# Design review: a minibinder for Porphyromonas NADPH azoreductase

The target is NADPH azoreductase from Porphyromonas.

Target sequence (possibly a single domain): MKILAFAGSNSSNSINLKLVHHVISLLPADEIELLDLNEFEMPIYSPEREQTGYPQAAQKFLDAVKRADGIVCSLAEHNGSYSTAFKNIFDWASRINRSVFASKPMLLLATSPGPGGGKGVLSAAKGSFPFFGGNIVETFSLPNFGETFNPETGIVPTELRSELERKVALFQEKVHIS

Starting minibinder: MRYGFSISEVYLIYLNRHKPEVVVILKSGKPIRIPESELGGMSVEEYYRELMRELREYREAEARRRR

Predicted structure:
């Protein structure tokens, strides 16, 4: 199976990226493509800019989705919502093709340094992504990243580790079936 | 391997098609970035497939030894 993965942030030292690395390391993928959102910079979306054409990077994002059998994404939460970097890509991509995520099975993650675990951005995505071709199989929230994640051993609390492993298995099944 | 690591040290391998490069994350956490320009005409997709085949074979052999 071919997996597209990314952190929903342009931070080079993102805790969401570390969570993505851990999750994709658990998958028996034939190919893992990982996006760096810094390579997807484009003008902030406006209707006037759309009249003059679409950024190549928005099409490249859509092409990456089309190549994949499944999507693994950990969304950064900025002020209760998406990062600006992700939202701008999403806004532009949706103007080219409303089915941004092409009905590919998605495993959506979020994490935070504090107790919130990115639940606000996950809630926003669960309410919005289905209208844009989002097939969200499972979601997973990792609160208190500094205490709950160890780079050598992964998820520290047994209950959260078991939850993630079960959700990864369900995601694998959906990718295999589709 | 050309880049100073053994397959036993590998945690994760992924493609970045946009650079383009193959990225190897070692168990130490160290990233090794292998640009397509350094592959002597081989594409990142071809190199990735070869490296993943090696990693899979290594891990299957490891699983047999630990049973």
């Amino acid at each position: 199976m071919k997996i597209l993965a990314f952190a929903g942030s342009n931070s080079s030292n993102s805790i969401n990226l570390k969570l993505v690395h851990h999750v994709i390391s658990l998958l028996p993928a034939d190919e893992i493509e990982l996006l760096d959102l810094n390579e997807f910079e484009m003008p902030i979306y406006s209707p006037e800019r759309e009249q003059t054409g679409y950024p190549q990077a928005a099409q490249k994002f859509l092409d990456a989705v089309k190549r994949a059998d499944g999507i693994v994404c950990s969304l950064a939460e900025h002020n209760g919502s998406y990062s600006t970097a992700f939202k701008n890509i999403f806004d532009w991509a949706s103007r080219i093709n409303r089915s941004v995520f092409a009905s590919k099975p998605m495993l959506l993650l979020a994490t935070s340094p504090g107790p919130g675990g990115g639940k606000g951005v996950l809630s926003a995505a669960k309410g919005s992504f289905p209208f844009f071709g989002g097939n969200i199989v499972e979601t997973f929230s990792l609160p208190n990243f500094g205490e709950t994640f160890n780079p050598e051993t992964g998820i520290v609390p047994t209950e959260l580790r078991s939850e993630l492993e079960r959700k990864v298995a369900l995601f694998q099944e959906k990718v295999h079936i589709s | 391997m050309r880049y100073g690591f053994s397959i036993s040290e590998v945690y994760l391998i992924y493609l970045n098609r946009h650079k383009p490069e193959v990225v190897v994350i070692l168990k130490s956490g160290k990233p090794i970035r292998i640009p397509e320009s350094e592959l002597g005409g081989m594409s990142v997709e071809e190199y990735y497939r070869e490296l993943m085949r090696e990693l899979r074979e290594y891990r299957e052999a490891e699983a047999r030894r630990r049973r």

The structures and binding outcomes described here are all computed predictions, not measurements.

## Round 1: p.Val23Glu

The mutation p.Val23Glu, in the binder's second strand, is predicted to improve binding. Val23 has no lasting contact with the target, and Glu23 only grazes target Leu34. More changes nearby: binder Tyr14 gains a hydrogen bond to target His21 and rests against target Ile24, while binder His18 trades contact with target Lys60 for a hydrogen bond to target Glu33. The benefit may therefore come indirectly, from how the binder sits. Glu23 enters the working design.

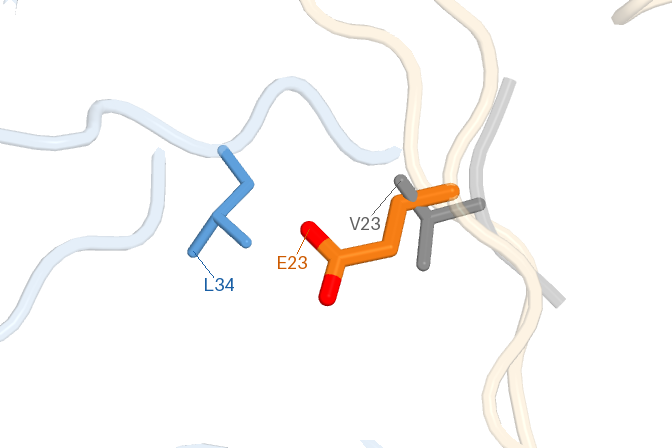
The p.Val23Glu site with target Leu34, showing the old side chain in gray, the new one in orange and the target residue in blue. These views use one predicted model apiece and draw its polar contacts as dashes; some don't hold up in repeat predictions, and the text doesn't count them.

## Round 2: p.Ile13Gln

In the binder's first strand, p.Ile13Gln is predicted to weaken binding greatly. Ile13 only brushes target Ile32, yet the glutamine variant cannot be placed reliably on the target. So light a contact hardly explains the loss. Isoleucine is hydrophobic and favors strands, so it may support the binder's own structure.

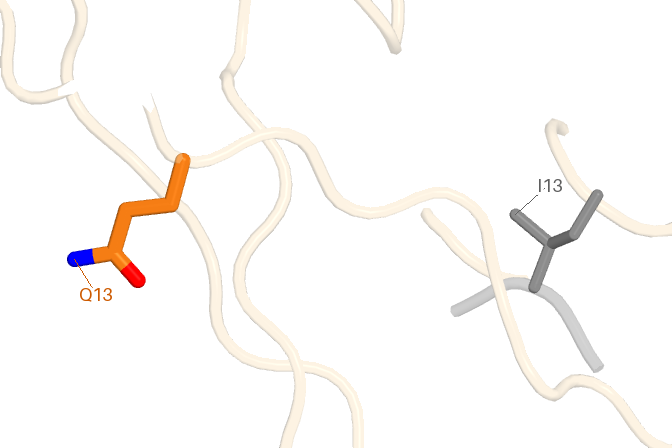
The p.Ile13Gln variant laid onto the working design's pose, with no target residue near enough to draw.

## Round 3: p.Arg17Tyr

The loop mutation p.Arg17Tyr is predicted to be strongly deleterious. Binder Arg17 forms salt bridges with target Glu31 and Glu33 and lies against target Glu33 and Arg67, despite sharing the latter's charge. With tyrosine, no dependable bound arrangement emerges. A neutral ring presumably cannot replace the charge pairing with these glutamates.

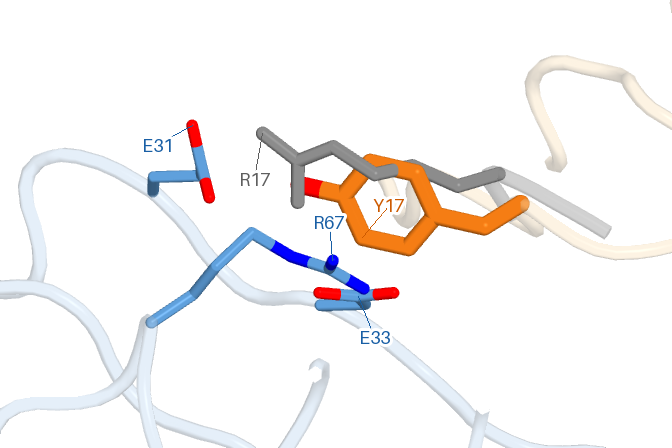
The p.Arg17Tyr variant overlaid on the working design's pose, beside target Glu31, Glu33 and Arg67.

## Round 4: p.Arg17Glu

Reversing the same residue's charge with p.Arg17Glu is predicted to impair binding severely. The binder's placement becomes uncertain. Glutamate could in principle pair with target Arg67, but it would also face target Glu31 and Glu33, where repulsion would likely replace the arginine's salt bridges.

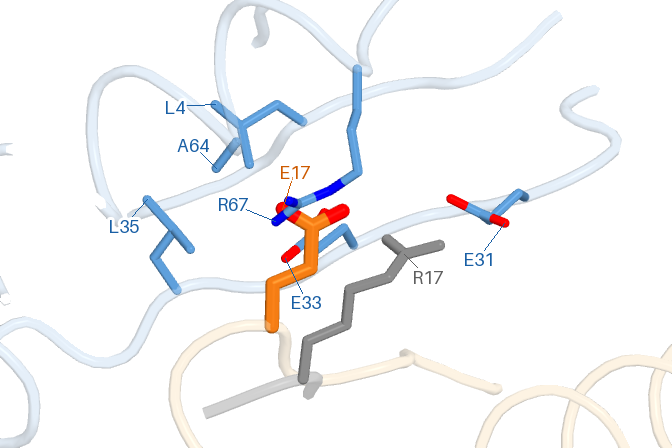
The p.Arg17Glu variant superimposed on the working design's pose, among target residues including Glu31, Glu33 and Arg67.

## Round 5: p.Asn16Met

At the end of the binder's first strand, p.Asn16Met is predicted to strengthen binding. Asn16 only skims target Leu34 in the working design, whereas methionine settles against it. A longer, nonpolar side chain plausibly suits that leucine better than an amide does. In the adjoining loop, binder Lys19 gains contact with target Asp36, and binder His18 loses its hydrogen bond to target Glu33. Met16 is carried forward with Glu23.

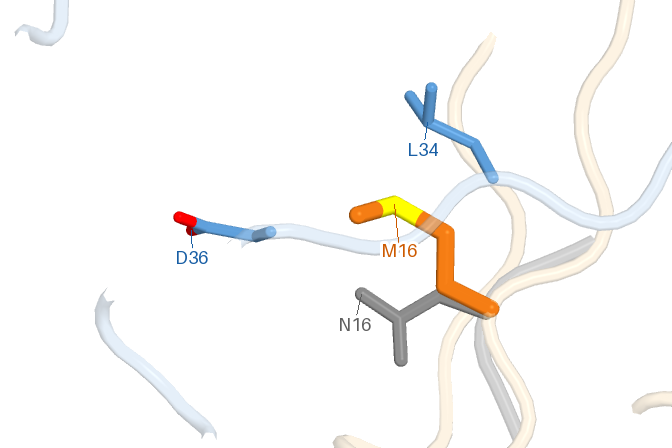
The p.Asn16Met site with target Leu34 and Asp36.

## Round 6: p.Tyr11His

The first-strand mutation p.Tyr11His is predicted to diminish binding sharply. Binder Tyr11 lies against target Ser25 and hydrogen-bonds to it, while the histidine variant yields no trustworthy complex. Histidine can also form hydrogen bonds, but it may be too short to reproduce this one.

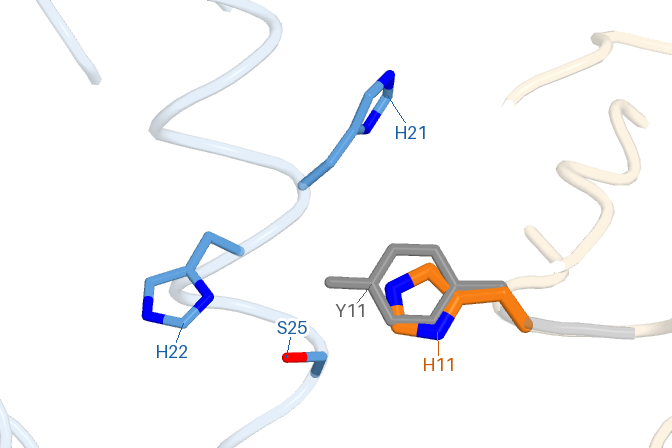
The p.Tyr11His variant laid onto the working design's pose, near target His21, His22 and Ser25.

## Round 7: p.Ile13Lys

Introducing a charge with p.Ile13Lys is predicted to be highly deleterious. Binder Ile13 has only its glancing contact with target Ile32 to lose, but lysine leaves the whole binding mode unresolved. As with glutamine, a polar side chain may deprive the first strand of hydrophobic support.

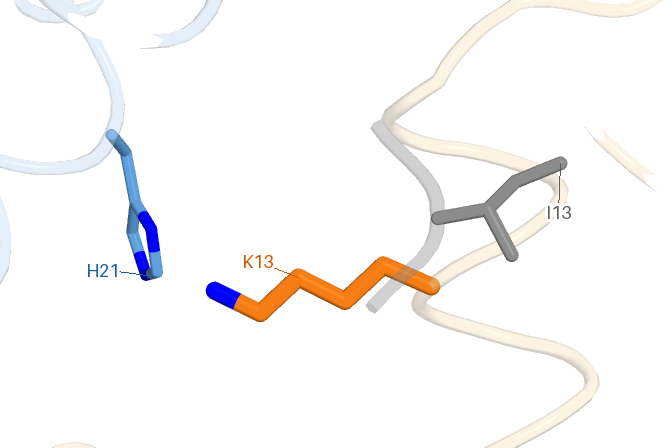
The p.Ile13Lys variant overlaid on the working design's pose, with target His21.

## Round 8: p.Arg56Asp

In the binder's helix, p.Arg56Asp is predicted to weaken binding substantially. Arg56 hydrogen-bonds to the backbone of target Asp30 in the working design, and the variant finds no convincing position. Aspartate cannot donate that bond, and its negative charge is probably unwelcome near target Asp30 and Glu31.

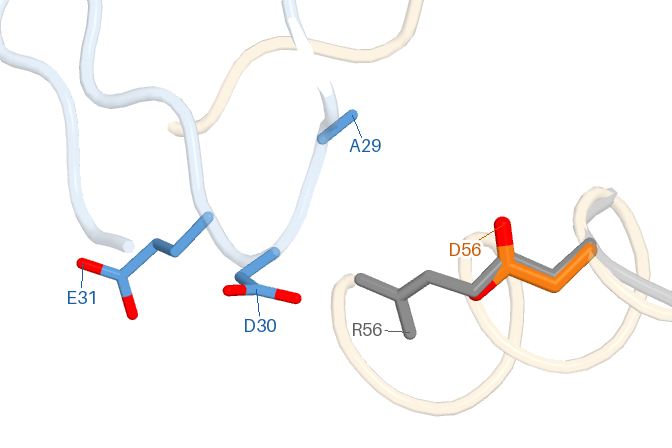
The p.Arg56Asp variant superimposed on the working design's pose, beside target Ala29, Asp30 and Glu31.

## Round 9: p.Tyr48Phe

Removing a hydroxyl from the binder's helix with p.Tyr48Phe is predicted to impair binding. Both rings rest against target Glu31, but only tyrosine hydrogen-bonds to the backbone of target Ile32. Since the ring contact survives, the missing bond is the likely cost. The working design keeps Tyr48.

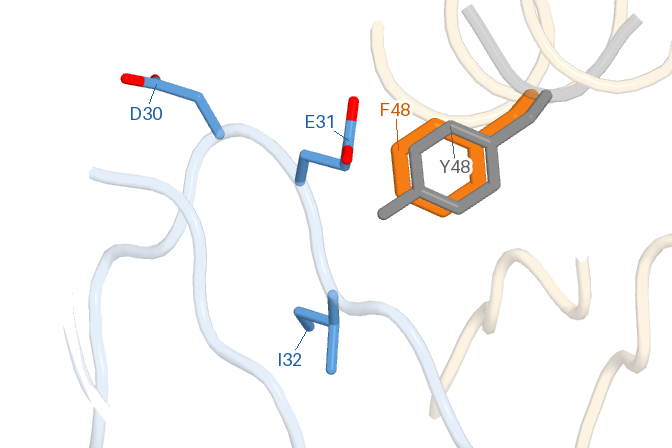
The p.Tyr48Phe site with target Asp30, Glu31 and Ile32.

## Round 10: p.Arg17His

Back in the binder's loop, p.Arg17His is predicted to diminish binding greatly. The complex can no longer be modelled with confidence. Histidine is shorter than arginine and mostly uncharged at neutral pH, so it probably cannot sustain the salt bridges to target Glu31 and Glu33.

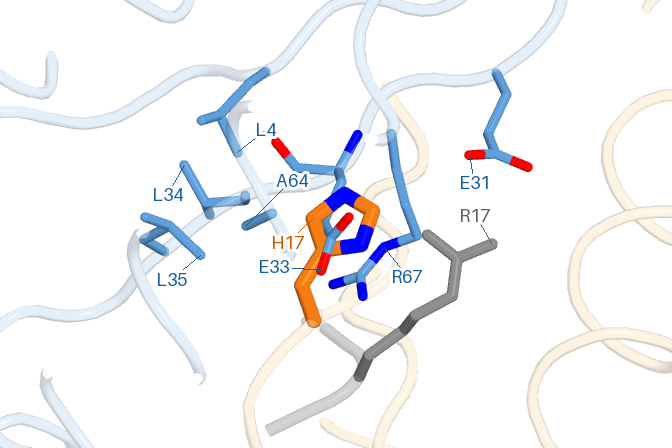
The p.Arg17His variant laid onto the working design's pose, among target residues including Glu31, Glu33 and Arg67.

## Round 11: p.Leu12Asn

The mutation p.Leu12Asn is predicted to be severely deleterious. From the binder's first strand, Leu12 nestles against His21, Ile24 and Ser25 on a target helix. With asparagine, the binder has no reliable placement, suggesting that a small polar amide covers this helical surface poorly.

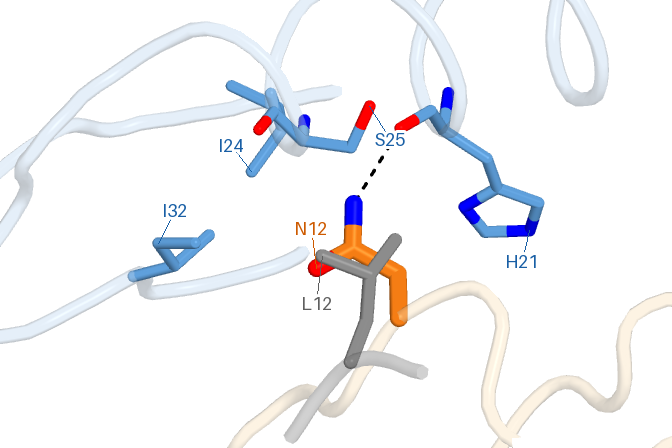
The p.Leu12Asn site with target His21, Ile24, Ser25 and Ile32.

## Round 12: p.Glu23Leu

In the second strand, p.Glu23Leu is predicted to impair binding heavily. Binder Glu23 makes only marginal contact with target Leu34, yet leucine leaves the bound arrangement in doubt. The contacts do not explain this. Hydrophobicity alone is an incomplete answer too, because the starting design forms a modelled interface with valine here.

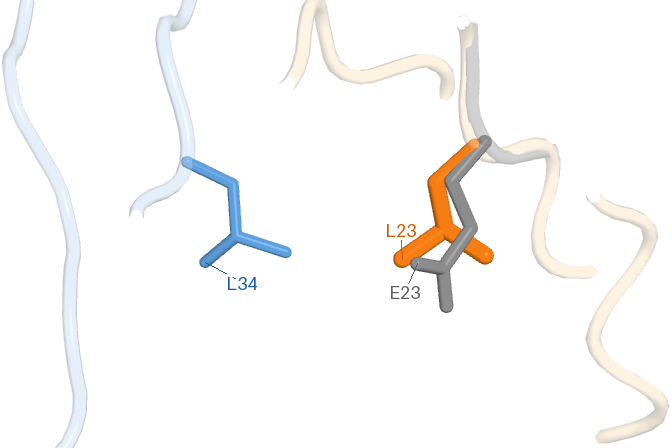
The p.Glu23Leu variant overlaid on the working design's pose, with target Leu34.

## Round 13: p.Glu21Leu

On the same binder strand, p.Glu21Leu is predicted to boost binding. Neither side chain makes persistent contact with the target, so the gain has no direct explanation at the interface. Leucine might steady the binder's fold or remove an unhelpful negative charge. Leu21 joins Met16 and Glu23 in the working design.

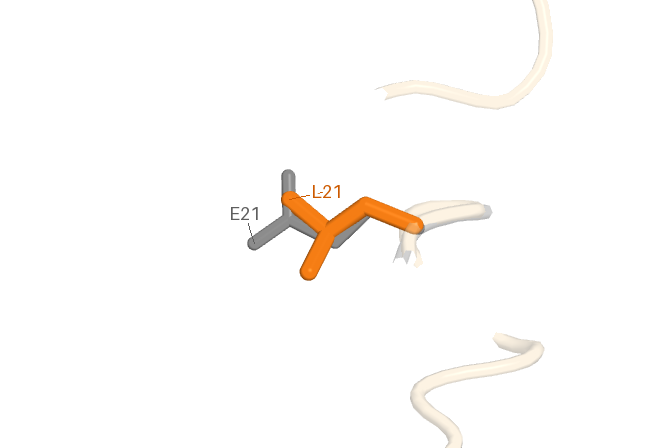
The p.Glu21Leu site, with no target residue close enough to show.

## Round 14: p.Leu12Asn

Repeated with binder Leu21 present, p.Leu12Asn is predicted to weaken binding. Where Leu12 fits against target His21, Ile24 and Ser25, asparagine merely brushes target Ile24, Ser25 and Ile32.

Binder His18 also loses contact with target Leu35 and Glu39 and its hydrogen bond to the backbone of target Asp36, meeting target Lys60 instead. Binder Lys19 gains a salt bridge to target Glu39, and binder Arg56 a hydrogen bond to the backbone of target Asp30, but these apparently do not compensate. The setback is smaller than in round 11, perhaps because Leu21 makes the design more tolerant. Leu12 stays.

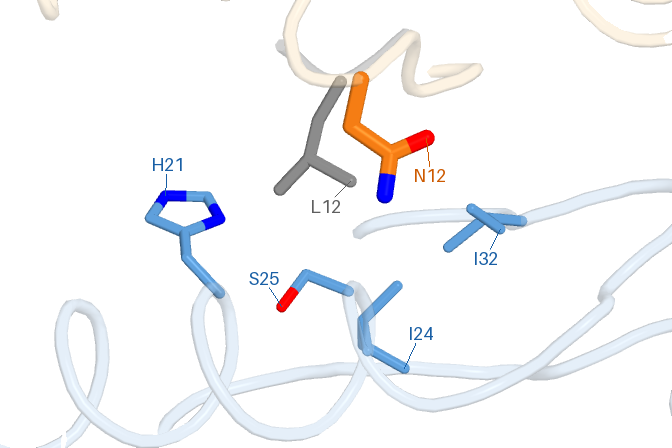
The p.Leu12Asn site alongside target His21, Ile24, Ser25 and Ile32.

## Round 15: p.Ile13Gly

Removing a side chain with p.Ile13Gly is predicted to diminish binding drastically. Binder Ile13 touches target Ile32 only lightly, but without it the binder's position is uncertain. Glycine, glutamine and lysine all lack isoleucine's branched hydrophobic bulk, which is consistent with a structural role for this residue.

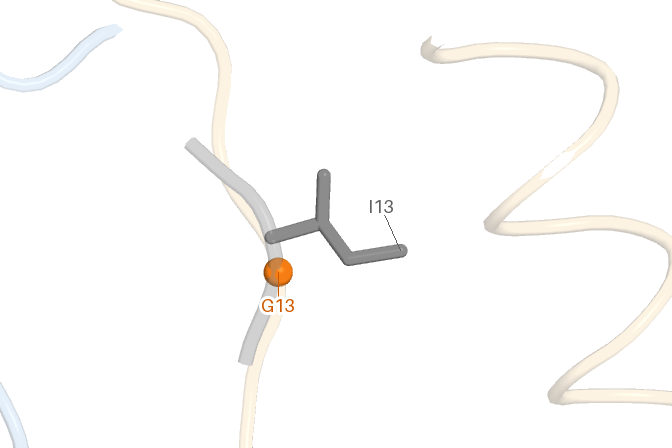
The p.Ile13Gly site, with no target residue within drawing distance.

## Round 16: p.Arg17Asn

The loop mutation p.Arg17Asn is predicted to be strongly deleterious. No well-defined complex results. Asparagine is polar, but it likely lacks both the reach and the charge that let binder Arg17 engage target Glu31 and Glu33. The working design retains arginine.

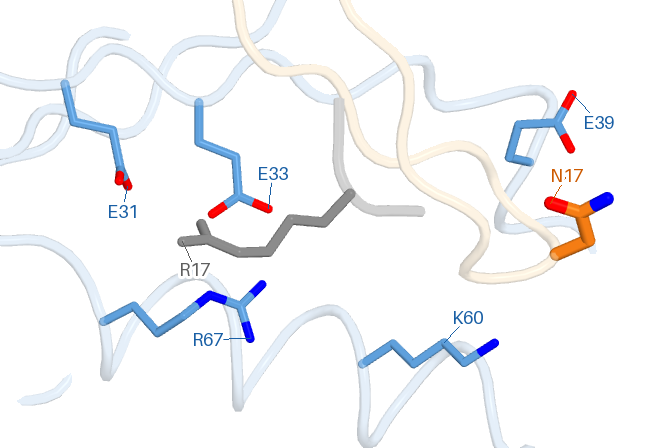
The p.Arg17Asn variant superimposed on the working design's pose, with target Glu31, Glu33, Glu39, Lys60 and Arg67.

## The design with p.Asn16Met + p.Glu21Leu + p.Val23Glu

The best design overall carries p.Asn16Met + p.Glu21Leu + p.Val23Glu, a combination that is predicted to improve binding greatly over the start. Its interface is modelled with confidence.

Final sequence: MRYGFSISEVYLIYLMRHKPLVEVILKSGKPIRIPESELGGMSVEEYYRELMRELREYREAEARRRR

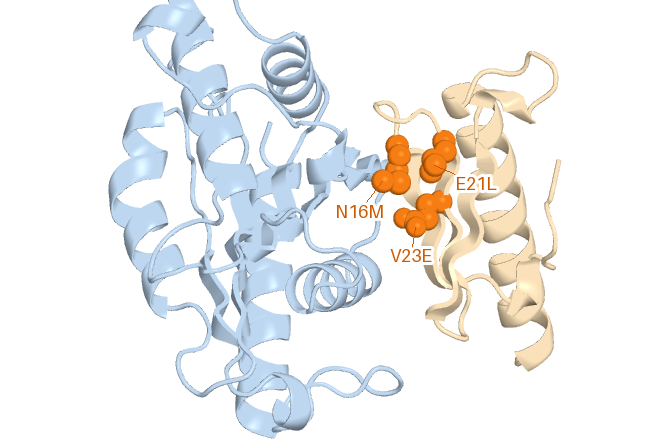
The whole final complex, with the target in pale blue, the binder in pale orange and the side chains that differ from the start as orange spheres.

## What this target wants from a binder

The predictions favor a binder strand that pairs with the target's own, through backbone hydrogen bonds from binder Leu15 to target Ile32 and Leu34. Aromatic and nonpolar side chains surround this pairing. Binder Tyr11 bonds to target Ser25, binder Leu12 covers the target helix around Ile24, and binder Met16 rests on target Leu34. Binder Tyr14 spans the target's helix and strand, while binder His18 and Lys19 meet the region around target Asp36 and Glu39, although no mutation tests these residues.

Around the target's acidic Asp30, Glu31 and Glu33, the predictions favor positive charge and hydrogen-bond donors. Binder Arg17 is strongly preferred to tyrosine, glutamate, histidine or asparagine. Binder Tyr48 does better with its hydroxyl, which reaches the backbone of target Ile32. Arginine is also preferred to aspartate at binder position 56, even though it is not a steady contact in the final complex.

Binder positions with little or no target contact matter as well, with Ile13, Leu21 and Glu23 each favored over the alternatives tried. The predictions argue against polar residues or glycine at binder position 13, histidine at 11, asparagine at 12 and leucine at 23. The same glutamate-to-leucine change is predicted to be beneficial at 21 and deleterious at 23, so even near neighbors on one strand need to be judged separately.